A protein surface that mixes exposed greasy side chains with acidic and basic ones poses an awkward chemical problem: a binder has to cover the nonpolar parts without stranding a charge or crowding two like charges together. This site, on a DUF4362 domain-containing protein from Bacillales, spreads that mixture across strands and loops.

The target sequence is: MKKYYVAILICIFFISGCQQNQVTPKITYVSGSVQEDYQPSPEDIVNKHGDITNLETFQIFKDNIDHGESDEIRIVTYTEEGDPMIHELLYDGKLIHSTEDTTRDHFGSGSINSISCESLEAEDKAERTDYYLSGCTNQSNGPLVLVIWK

The starting design, a helical minibinder of 93 residues, is: SEEELEKLKKELKEEREKFMDEVEKIKEKNPDDLEKVEEEVVKLFKESKVLQQKLDRFSRAAAKLKDGKELDEEDLLKIRFSFLIRVLRYVRQ

A model of the two together, with the target as the first chain:
Amino acid sequence: MKKYYVAILICIFFISGCQQNQVTPKITYVSGSVQEDYQPSPEDIVNKHGDITNLETFQIFKDNIDHGESDEIRIVTYTEEGDPMIHELLYDGKLIHSTEDTTRDHFGSGSINSISCESLEAEDKAERTDYYLSGCTNQSNGPLVLVIWK
Amino acid sequence: SEEELEKLKKELKEEREKFMDEVEKIKEKNPDDLEKVEEEVVKLFKESKVLQQKLDRFSRAAAKLKDGKELDEEDLLKIRFSFLIRVLRYVRQ
Repeated sequence: MKKYYVAILICIFFISGCQQNQVTPKITYVSGSVQEDYQPSPEDIVNKHGDITNLETFQIFKDNIDHGESDEIRIVTYTEEGDPMIHELLYDGKLIHSTEDTTRDHFGSGSINSISCESLEAEDKAERTDYYLSGCTNQSNGPLVLVIWK
Repeated sequence: SEEELEKLKKELKEEREKFMDEVEKIKEKNPDDLEKVEEEVVKLFKESKVLQQKLDRFSRAAAKLKDGKELDEEDLLKIRFSFLIRVLRYVRQ
């Protein structure tokens, strides 16, 4: 029967596919583009309301900056509504290039903001440690990158 | 249900927008004083009881529906704090 042949072919294609779900995004016509859902990669630092996956990857990034070693990370922070905000940090051995992508945040206006900064700093407080960028070009205030609850 | 969660999400969005309007006023009053802006935003959030209630209700419903979890008070405090940090990230831009 024709349905069995079609089902078999579809299964074969799905087996050969990667975990990178690159399905065509559903575009709504309201107020411009609707951004796709984001699937974190295994290397991503994922922050769900202070529950952080791959924190060691962030610590290695900090250590690499301190030793002048190039590195790159991606931090995925989920909003209360479950929308991912994506922050990519690239240390090129001299500057930290920060790109924040909030275009999937249905609460806010959504933007992509890029800035270059000299250092990644930590402010240790009683209940948390705040990590932020400092020495940023054309801005007096660097982005807050990650807050780690004690 | 998903329908109830979407309703709570919309209610939270409306209260968040009111809160963010007040944050913009604070930024406009203190255009070159980030530390003052941050201090005033923290104070405003602590006083925003309706927003905190909507955030708690949404967060409890989301955790229960999606993960089968019952959030305790410490969980809710962390989520409120996480929201505040998100606002502080915004004002640093």

All structures here are modeled, and every verdict on binding is a prediction from those models, with nothing measured. Each variant is made from the running best and compared with it. Substitutions and helix numbers always refer to the binder.

## Two charges in helix 1

What happens when Lys9Leu and Arg16His arrive together? Lys9 rests against the target's Glu81, while Arg16 forms a salt bridge with that glutamate and lies on the target's Phe107.

The variant ranks about the same and is set aside. Both new side chains touch Phe107, so added nonpolar contact may offset the lost bridge.

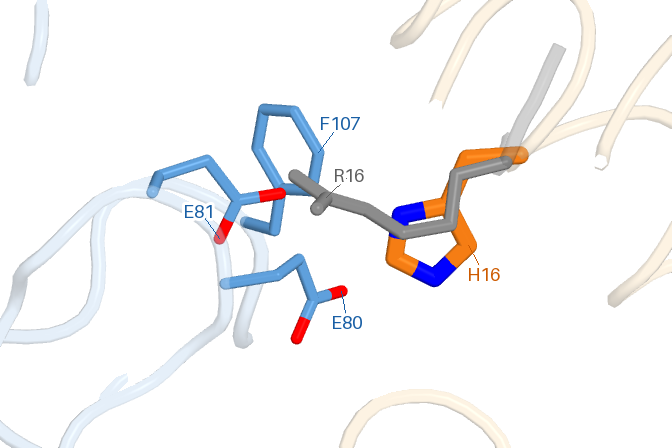
Arg16His beside the target's Glu80, Glu81 and Phe107, with the old side chain gray, the new one orange and target residues blue. The close-ups each come from a single predicted structure, whose polar contacts are dashed; the text follows the consensus of the predictions, so the two can differ.

## An amide at position 16

How does Arg16Gln fare, removing the charge that pairs with the target's Glu81?

The ranking holds level, and arginine stays. Glutamine hydrogen-bonds to Glu81 and still covers the target's Phe107, so a neutral polar group seems an adequate stand-in.

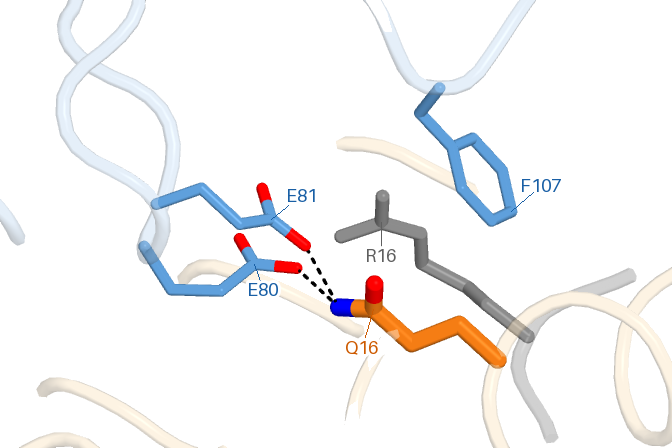
Arg16Gln with the target's Glu80, Glu81 and Phe107.

## A hydroxyl at position 83

Phe83, in helix 4, leans on the target's Glu80. What does Phe83Tyr do?

It leaves the ranking essentially unchanged and is dropped. Tyrosine only grazes Glu80, which gains a salt bridge from the binder's Arg16. The two shifts may cancel.

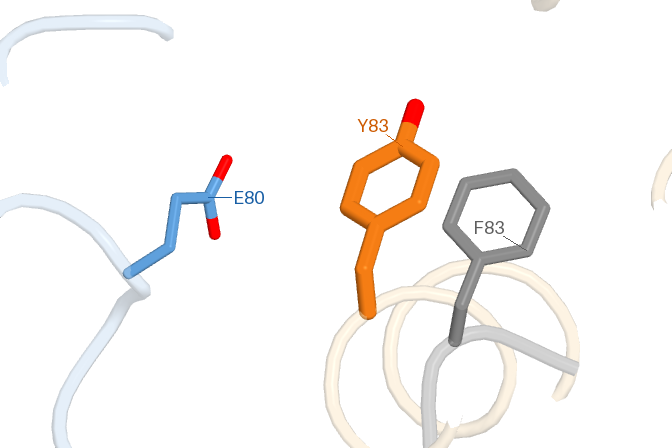
Phe83Tyr next to the target's Glu80.

## A ring in helix 3

Leu55 also sits against the target's Glu80. Does Leu55Tyr change anything?

This variant ranks alongside the running best, so leucine remains. Tyrosine keeps the contact and adds a hydrogen bond to Glu80, but an exposed hydrogen bond often gains little over those the same groups make with water.

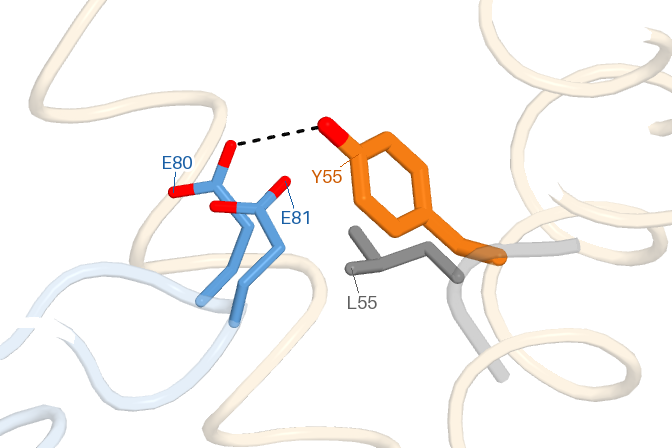
Leu55Tyr with the target's Glu80 and Glu81.

## From ring to charge at position 81

Phe81, in helix 4, lies against the target's Arg128 and Trp149. What follows from Phe81Arg?

The variant ranks far higher and becomes the running best. Arginine keeps the Trp149 contact and leaves Arg128. Elsewhere, the binder's Glu38 gains a salt bridge to the target's Lys125, and the binder's Lys78 reaches the target's His49 and Asp51. Arginine plausibly suits this spot because it can lie against a tryptophan ring while bringing positive charge near the target's Glu127.

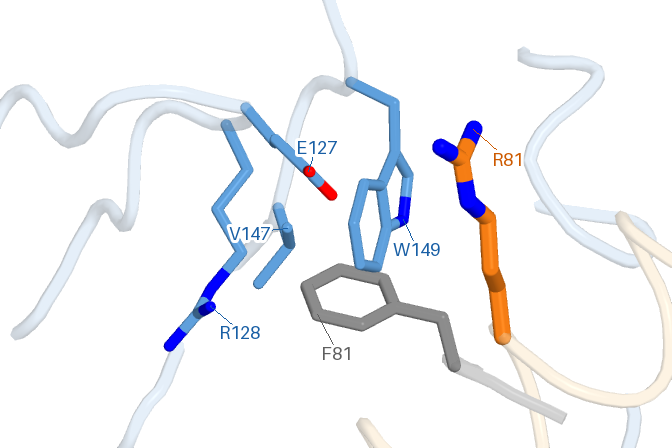
Phe81Arg among the target's Glu127, Arg128, Val147 and Trp149.

## Tryptophan at the end of helix 4

Arg92 touches the target's Tyr132 and Leu144 and hydrogen-bonds to the backbone of its Gly142. How does Arg92Trp compare?

It ranks far lower and is discarded. Tryptophan preserves both packing contacts but loses the hydrogen bond, and the binder's Leu34 leaves the target's Asn141. Arginine's reach to the loop backbone probably supplies something that bulk cannot.

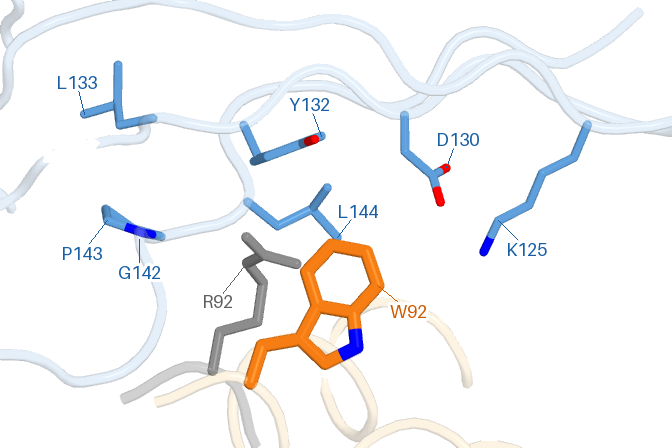
Arg92Trp near the target's Tyr132, Gly142, Pro143 and Leu144.

## Methionine at position 89

In the running best, Arg89 of helix 4 rests on the target's Leu144, without the salt bridge to the target's Glu100 that it had at the start. What comes of Arg89Met?

The substitution is computed to be favorable and is carried forward. Methionine contacts the target's Met85 as well as Leu144, and the binder's Ser82 gains a hydrogen bond to the target's His49. A flexible, nonpolar chain likely fits this greasy patch better than an unpaired charge.

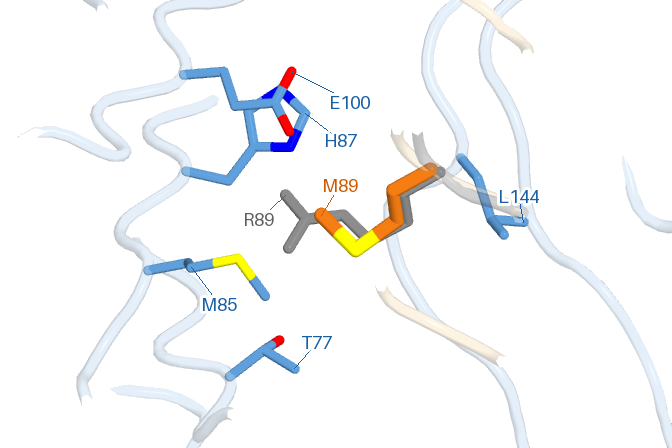
Arg89Met with the target's Thr77, Met85, Glu100 and Leu144.

## Reversing the charge at position 16

Arg16 now bridges to both Glu80 and Glu81 of the target and covers its Phe107. What is the effect of Arg16Glu?

The result ranks lower, and arginine is retained. Glutamate still touches Phe107 but puts a negative charge beside both acids. Since neutral residues are tolerated here, repulsion is the likely cost.

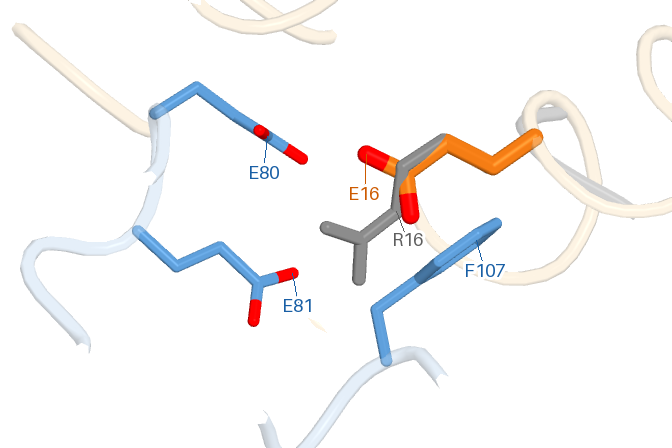
Arg16Glu facing the target's Glu80, Glu81 and Phe107.

## Positions 81 and 88 together

What do Arg81Val and Leu88Phe do as a pair? Arg81 lies on the target's Trp149, while Leu88, further along helix 4, only brushes the target's Arg128 and Leu144.

The pair is computed to be strongly unfavorable and is dropped. Valine still touches Trp149, phenylalanine finds no lasting partner, and the binder's Lys46 loses a salt bridge to the target's Glu127. This variant alone cannot divide the blame.

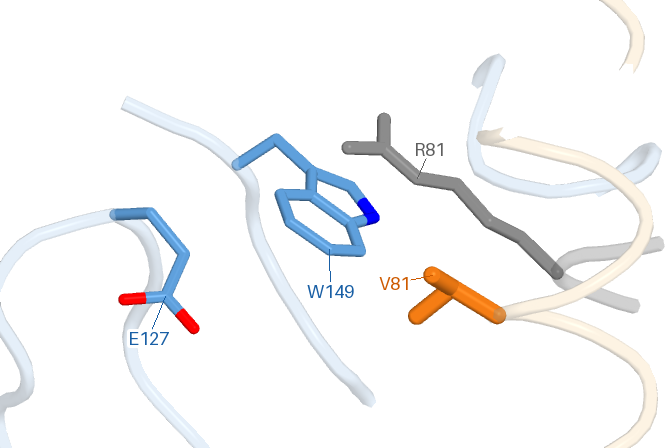
Arg81Val with the target's Glu127 and Trp149.

## Positions 88 and 92 together

And what if Leu88Phe comes with Arg92Gln? Leu88 has only its light contacts, whereas Arg92 lies on the target's Tyr132 and Leu144 and hydrogen-bonds to its Gln139 and Gly142.

This combination ranks far lower and is not kept. Glutamine trades those contacts for a hydrogen bond to the Leu144 backbone, and phenylalanine just skims the target's Arg128. Losing the Gly142 bond echoes Arg92Trp, although either substitution could be responsible.

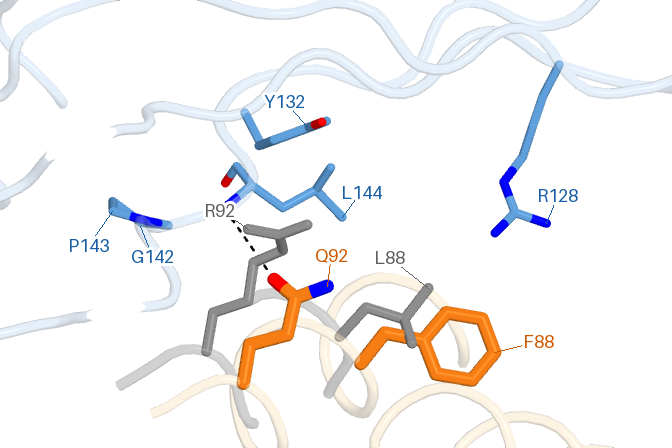
Arg92Gln and Leu88Phe near the target's Arg128, Tyr132, Gly142 and Leu144.

## Valine alone at position 81

How does Arg81Val fare by itself, replacing the arginine on the target's Trp149?

It ranks far lower, so arginine stays. Valine maintains contact with Trp149, but the binder shifts on the target and its Glu38 loses the bridge to the target's Lys125. Touching the tryptophan is apparently not enough, and this substitution could by itself account for the earlier pair's decline.

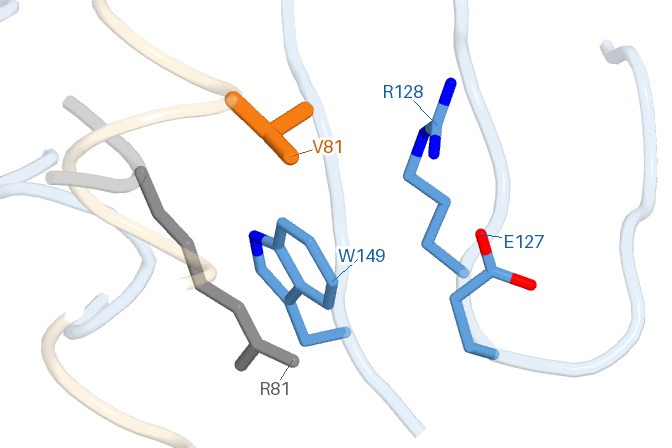
Arg81Val beside the target's Glu127, Arg128 and Trp149.

## A shorter side chain at position 86

Arg86, in helix 4, forms salt bridges with the target's Glu80 and Asp105 and touches its Thr79 and Phe107. What does Arg86Asn bring?

The change is computed to be unfavorable and is left behind. Asparagine touches only the target's Met85. It probably lacks both the length and the charge to engage the two acids.

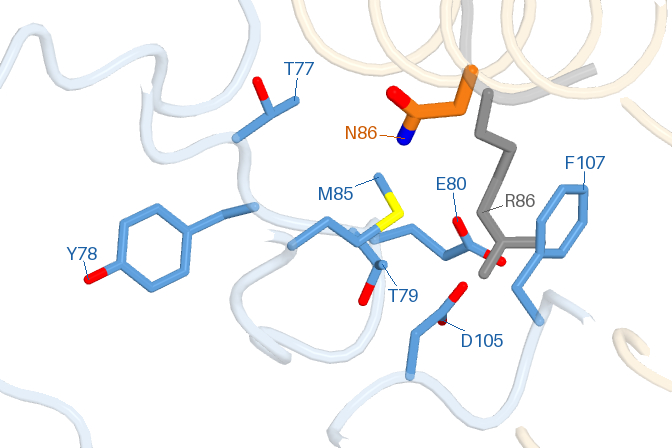
Arg86Asn with the target's Thr79, Glu80, Met85, Asp105 and Phe107.

## The binder's last residue

Gln93 makes glancing contact with the target's Glu100, Asn113 and Gln139. Does Gln93Asn matter?

The ranking hardly moves, and glutamine remains. Asparagine has no consistent contact with the target, suggesting that those light touches contribute little.

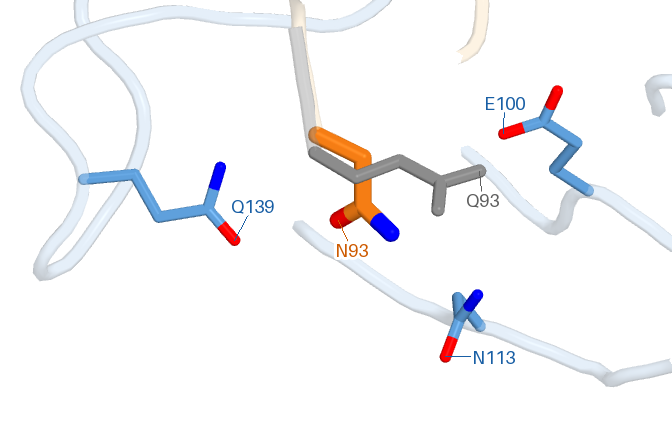
Gln93Asn near the target's Glu100, Asn113 and Gln139.

## Neighbors at 81 and 82

What results from Arg81Tyr with Ser82Thr? Arg81 sits on the target's Trp149, and Ser82 hydrogen-bonds to the target's His49.

The variant ranks far lower and is discarded. Tyrosine stays on Trp149, while threonine touches the target's His49, Thr79 and Glu80 but makes no hydrogen bond. Neither substitution is isolated, though the result fits the poorer showing of phenylalanine and valine at position 81.

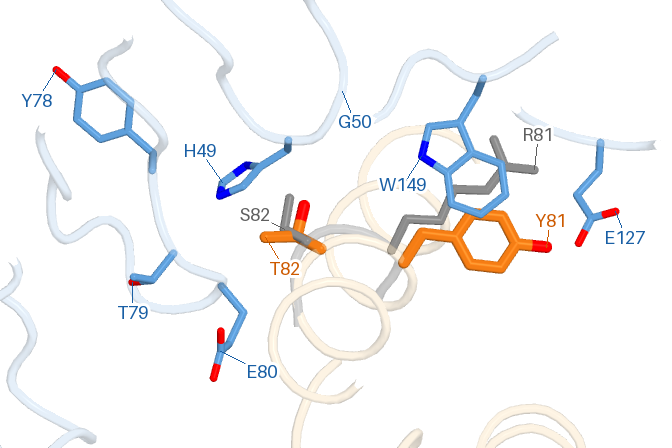
Ser82Thr and Arg81Tyr with the target's His49, Thr79, Glu80 and Trp149.

## Trimming positions 17 and 79

Glu17Asp and Ile79Val each remove one carbon, but to what effect? Glu17, in helix 1, grazes the target's Phe107, and Ile79, in helix 4, is seated against the target's His49 and Glu80.

Together they rank lower and are dropped. Aspartate grazes Phe107 much as before, while valine scarcely reaches either partner. Looser packing at position 79 is a plausible cause, but it is not tested alone.

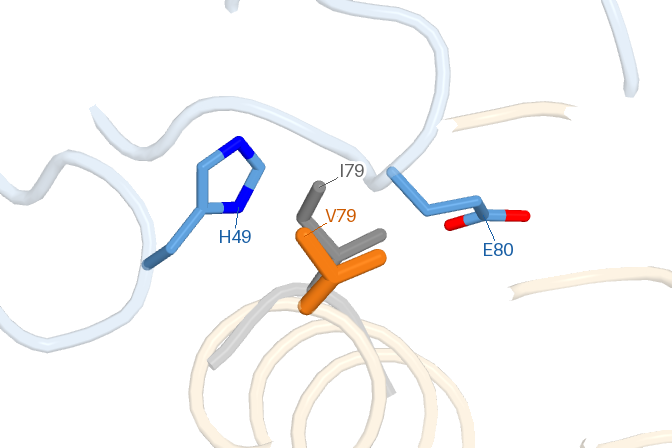
Ile79Val beside the target's His49 and Glu80.

## Valine at position 88

Leu88 lightly touches the target's Arg128 and Leu144. Where does Leu88Val land?

It is computed to be strongly unfavorable, and leucine stays. Valine keeps only a faint contact with Leu144, and the binder's Glu38 and Lys46 lose their bridges to the target's Lys125 and Glu127. The local contacts do not explain so large a drop. Valine's poorer fit in helices may play a part.

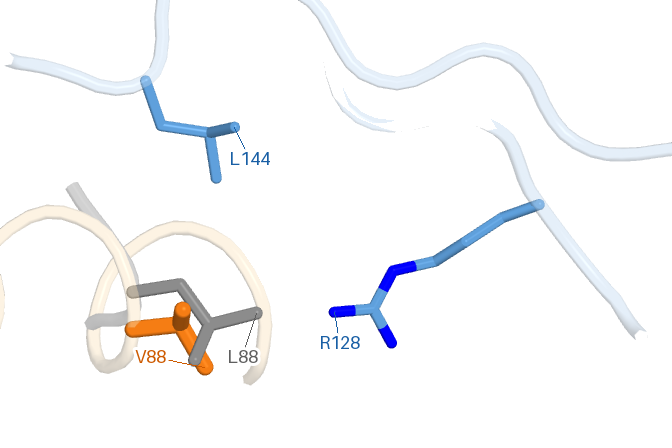
Leu88Val with the target's Arg128 and Leu144.

## Isoleucine at position 78

Lys78, in helix 4, rests on the target's His49 and forms a salt bridge with its Asp51. What does Lys78Ile do?

The variant ranks lower, so lysine is kept. Isoleucine holds on to His49 but cannot pair with Asp51, and the binder's Ile79 slips off His49. The missing charge pair is the simplest explanation.

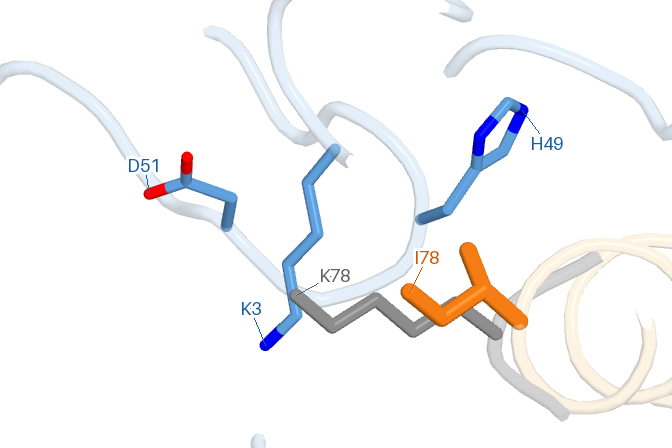
Lys78Ile near the target's His49 and Asp51.

## Positions 13 and 85 together

How do Lys13His and Ile85Thr perform? Lys13, in helix 1, just reaches the target's Phe107, and Ile85, in helix 4, lies on the target's Val147 and Trp149.

The pair ranks higher and becomes the running best. Histidine settles against Phe107, while threonine keeps the Val147 contact and hydrogen-bonds to Trp149. The binder's Arg81 also gains a hydrogen bond to the backbone of the target's Lys150, and the binder's Leu84 meets Trp149. Either substitution, or both, could supply the gain.

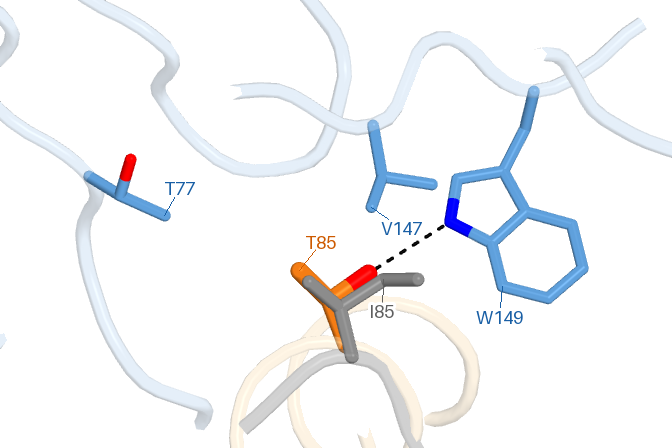
Ile85Thr with the target's Thr77, Val147 and Trp149.

## What this target wants

The best design overall carries Lys13His, Phe81Arg, Ile85Thr and Arg89Met. It ranks far higher than the start, and its interface is predicted with confidence.

Its sequence is: SEEELEKLKKELHEEREKFMDEVEKIKEKNPDDLEKVEEEVVKLFKESKVLQQKLDRFSRAAAKLKDGKELDEEDLLKIRRSFLTRVLMYVRQ

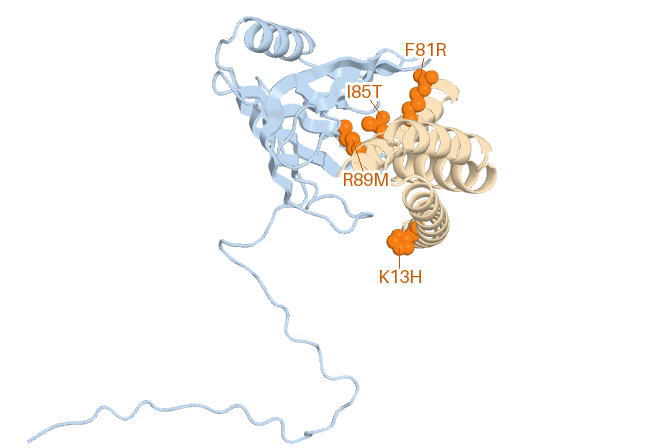
The final complex, with the target pale blue, the binder pale orange and side chains that differ from the start as orange spheres.

The predictions favor an interface carried by helix 4, with long, positive side chains at particular spots. Arg81 lies on the target's Trp149, Arg92 reaches the backbone of its Gly142, Arg86 pairs with its Glu80 and Asp105, and Lys78 pairs with its Asp51. Replacing Arg81 or Arg92 costs the most among these.

Between the charges, the models prefer methionine at binder position 89, over the target's Leu144, and leucine at 88, despite its modest contacts. Threonine at 85 and histidine at 13 are favored as a pair, and isoleucine at 79 is probably worth keeping. Helix 1 covers the target's Phe107, with position 16 accepting a positive or neutral polar residue. The substitutions tried at 55, 83 and 93 make little difference.

The predictions argue against an acid facing the target's Glu80 and Glu81, valine at binder position 88, and swapping the paired charges or key arginines of helix 4 for neutral side chains, even ones that preserve the packing.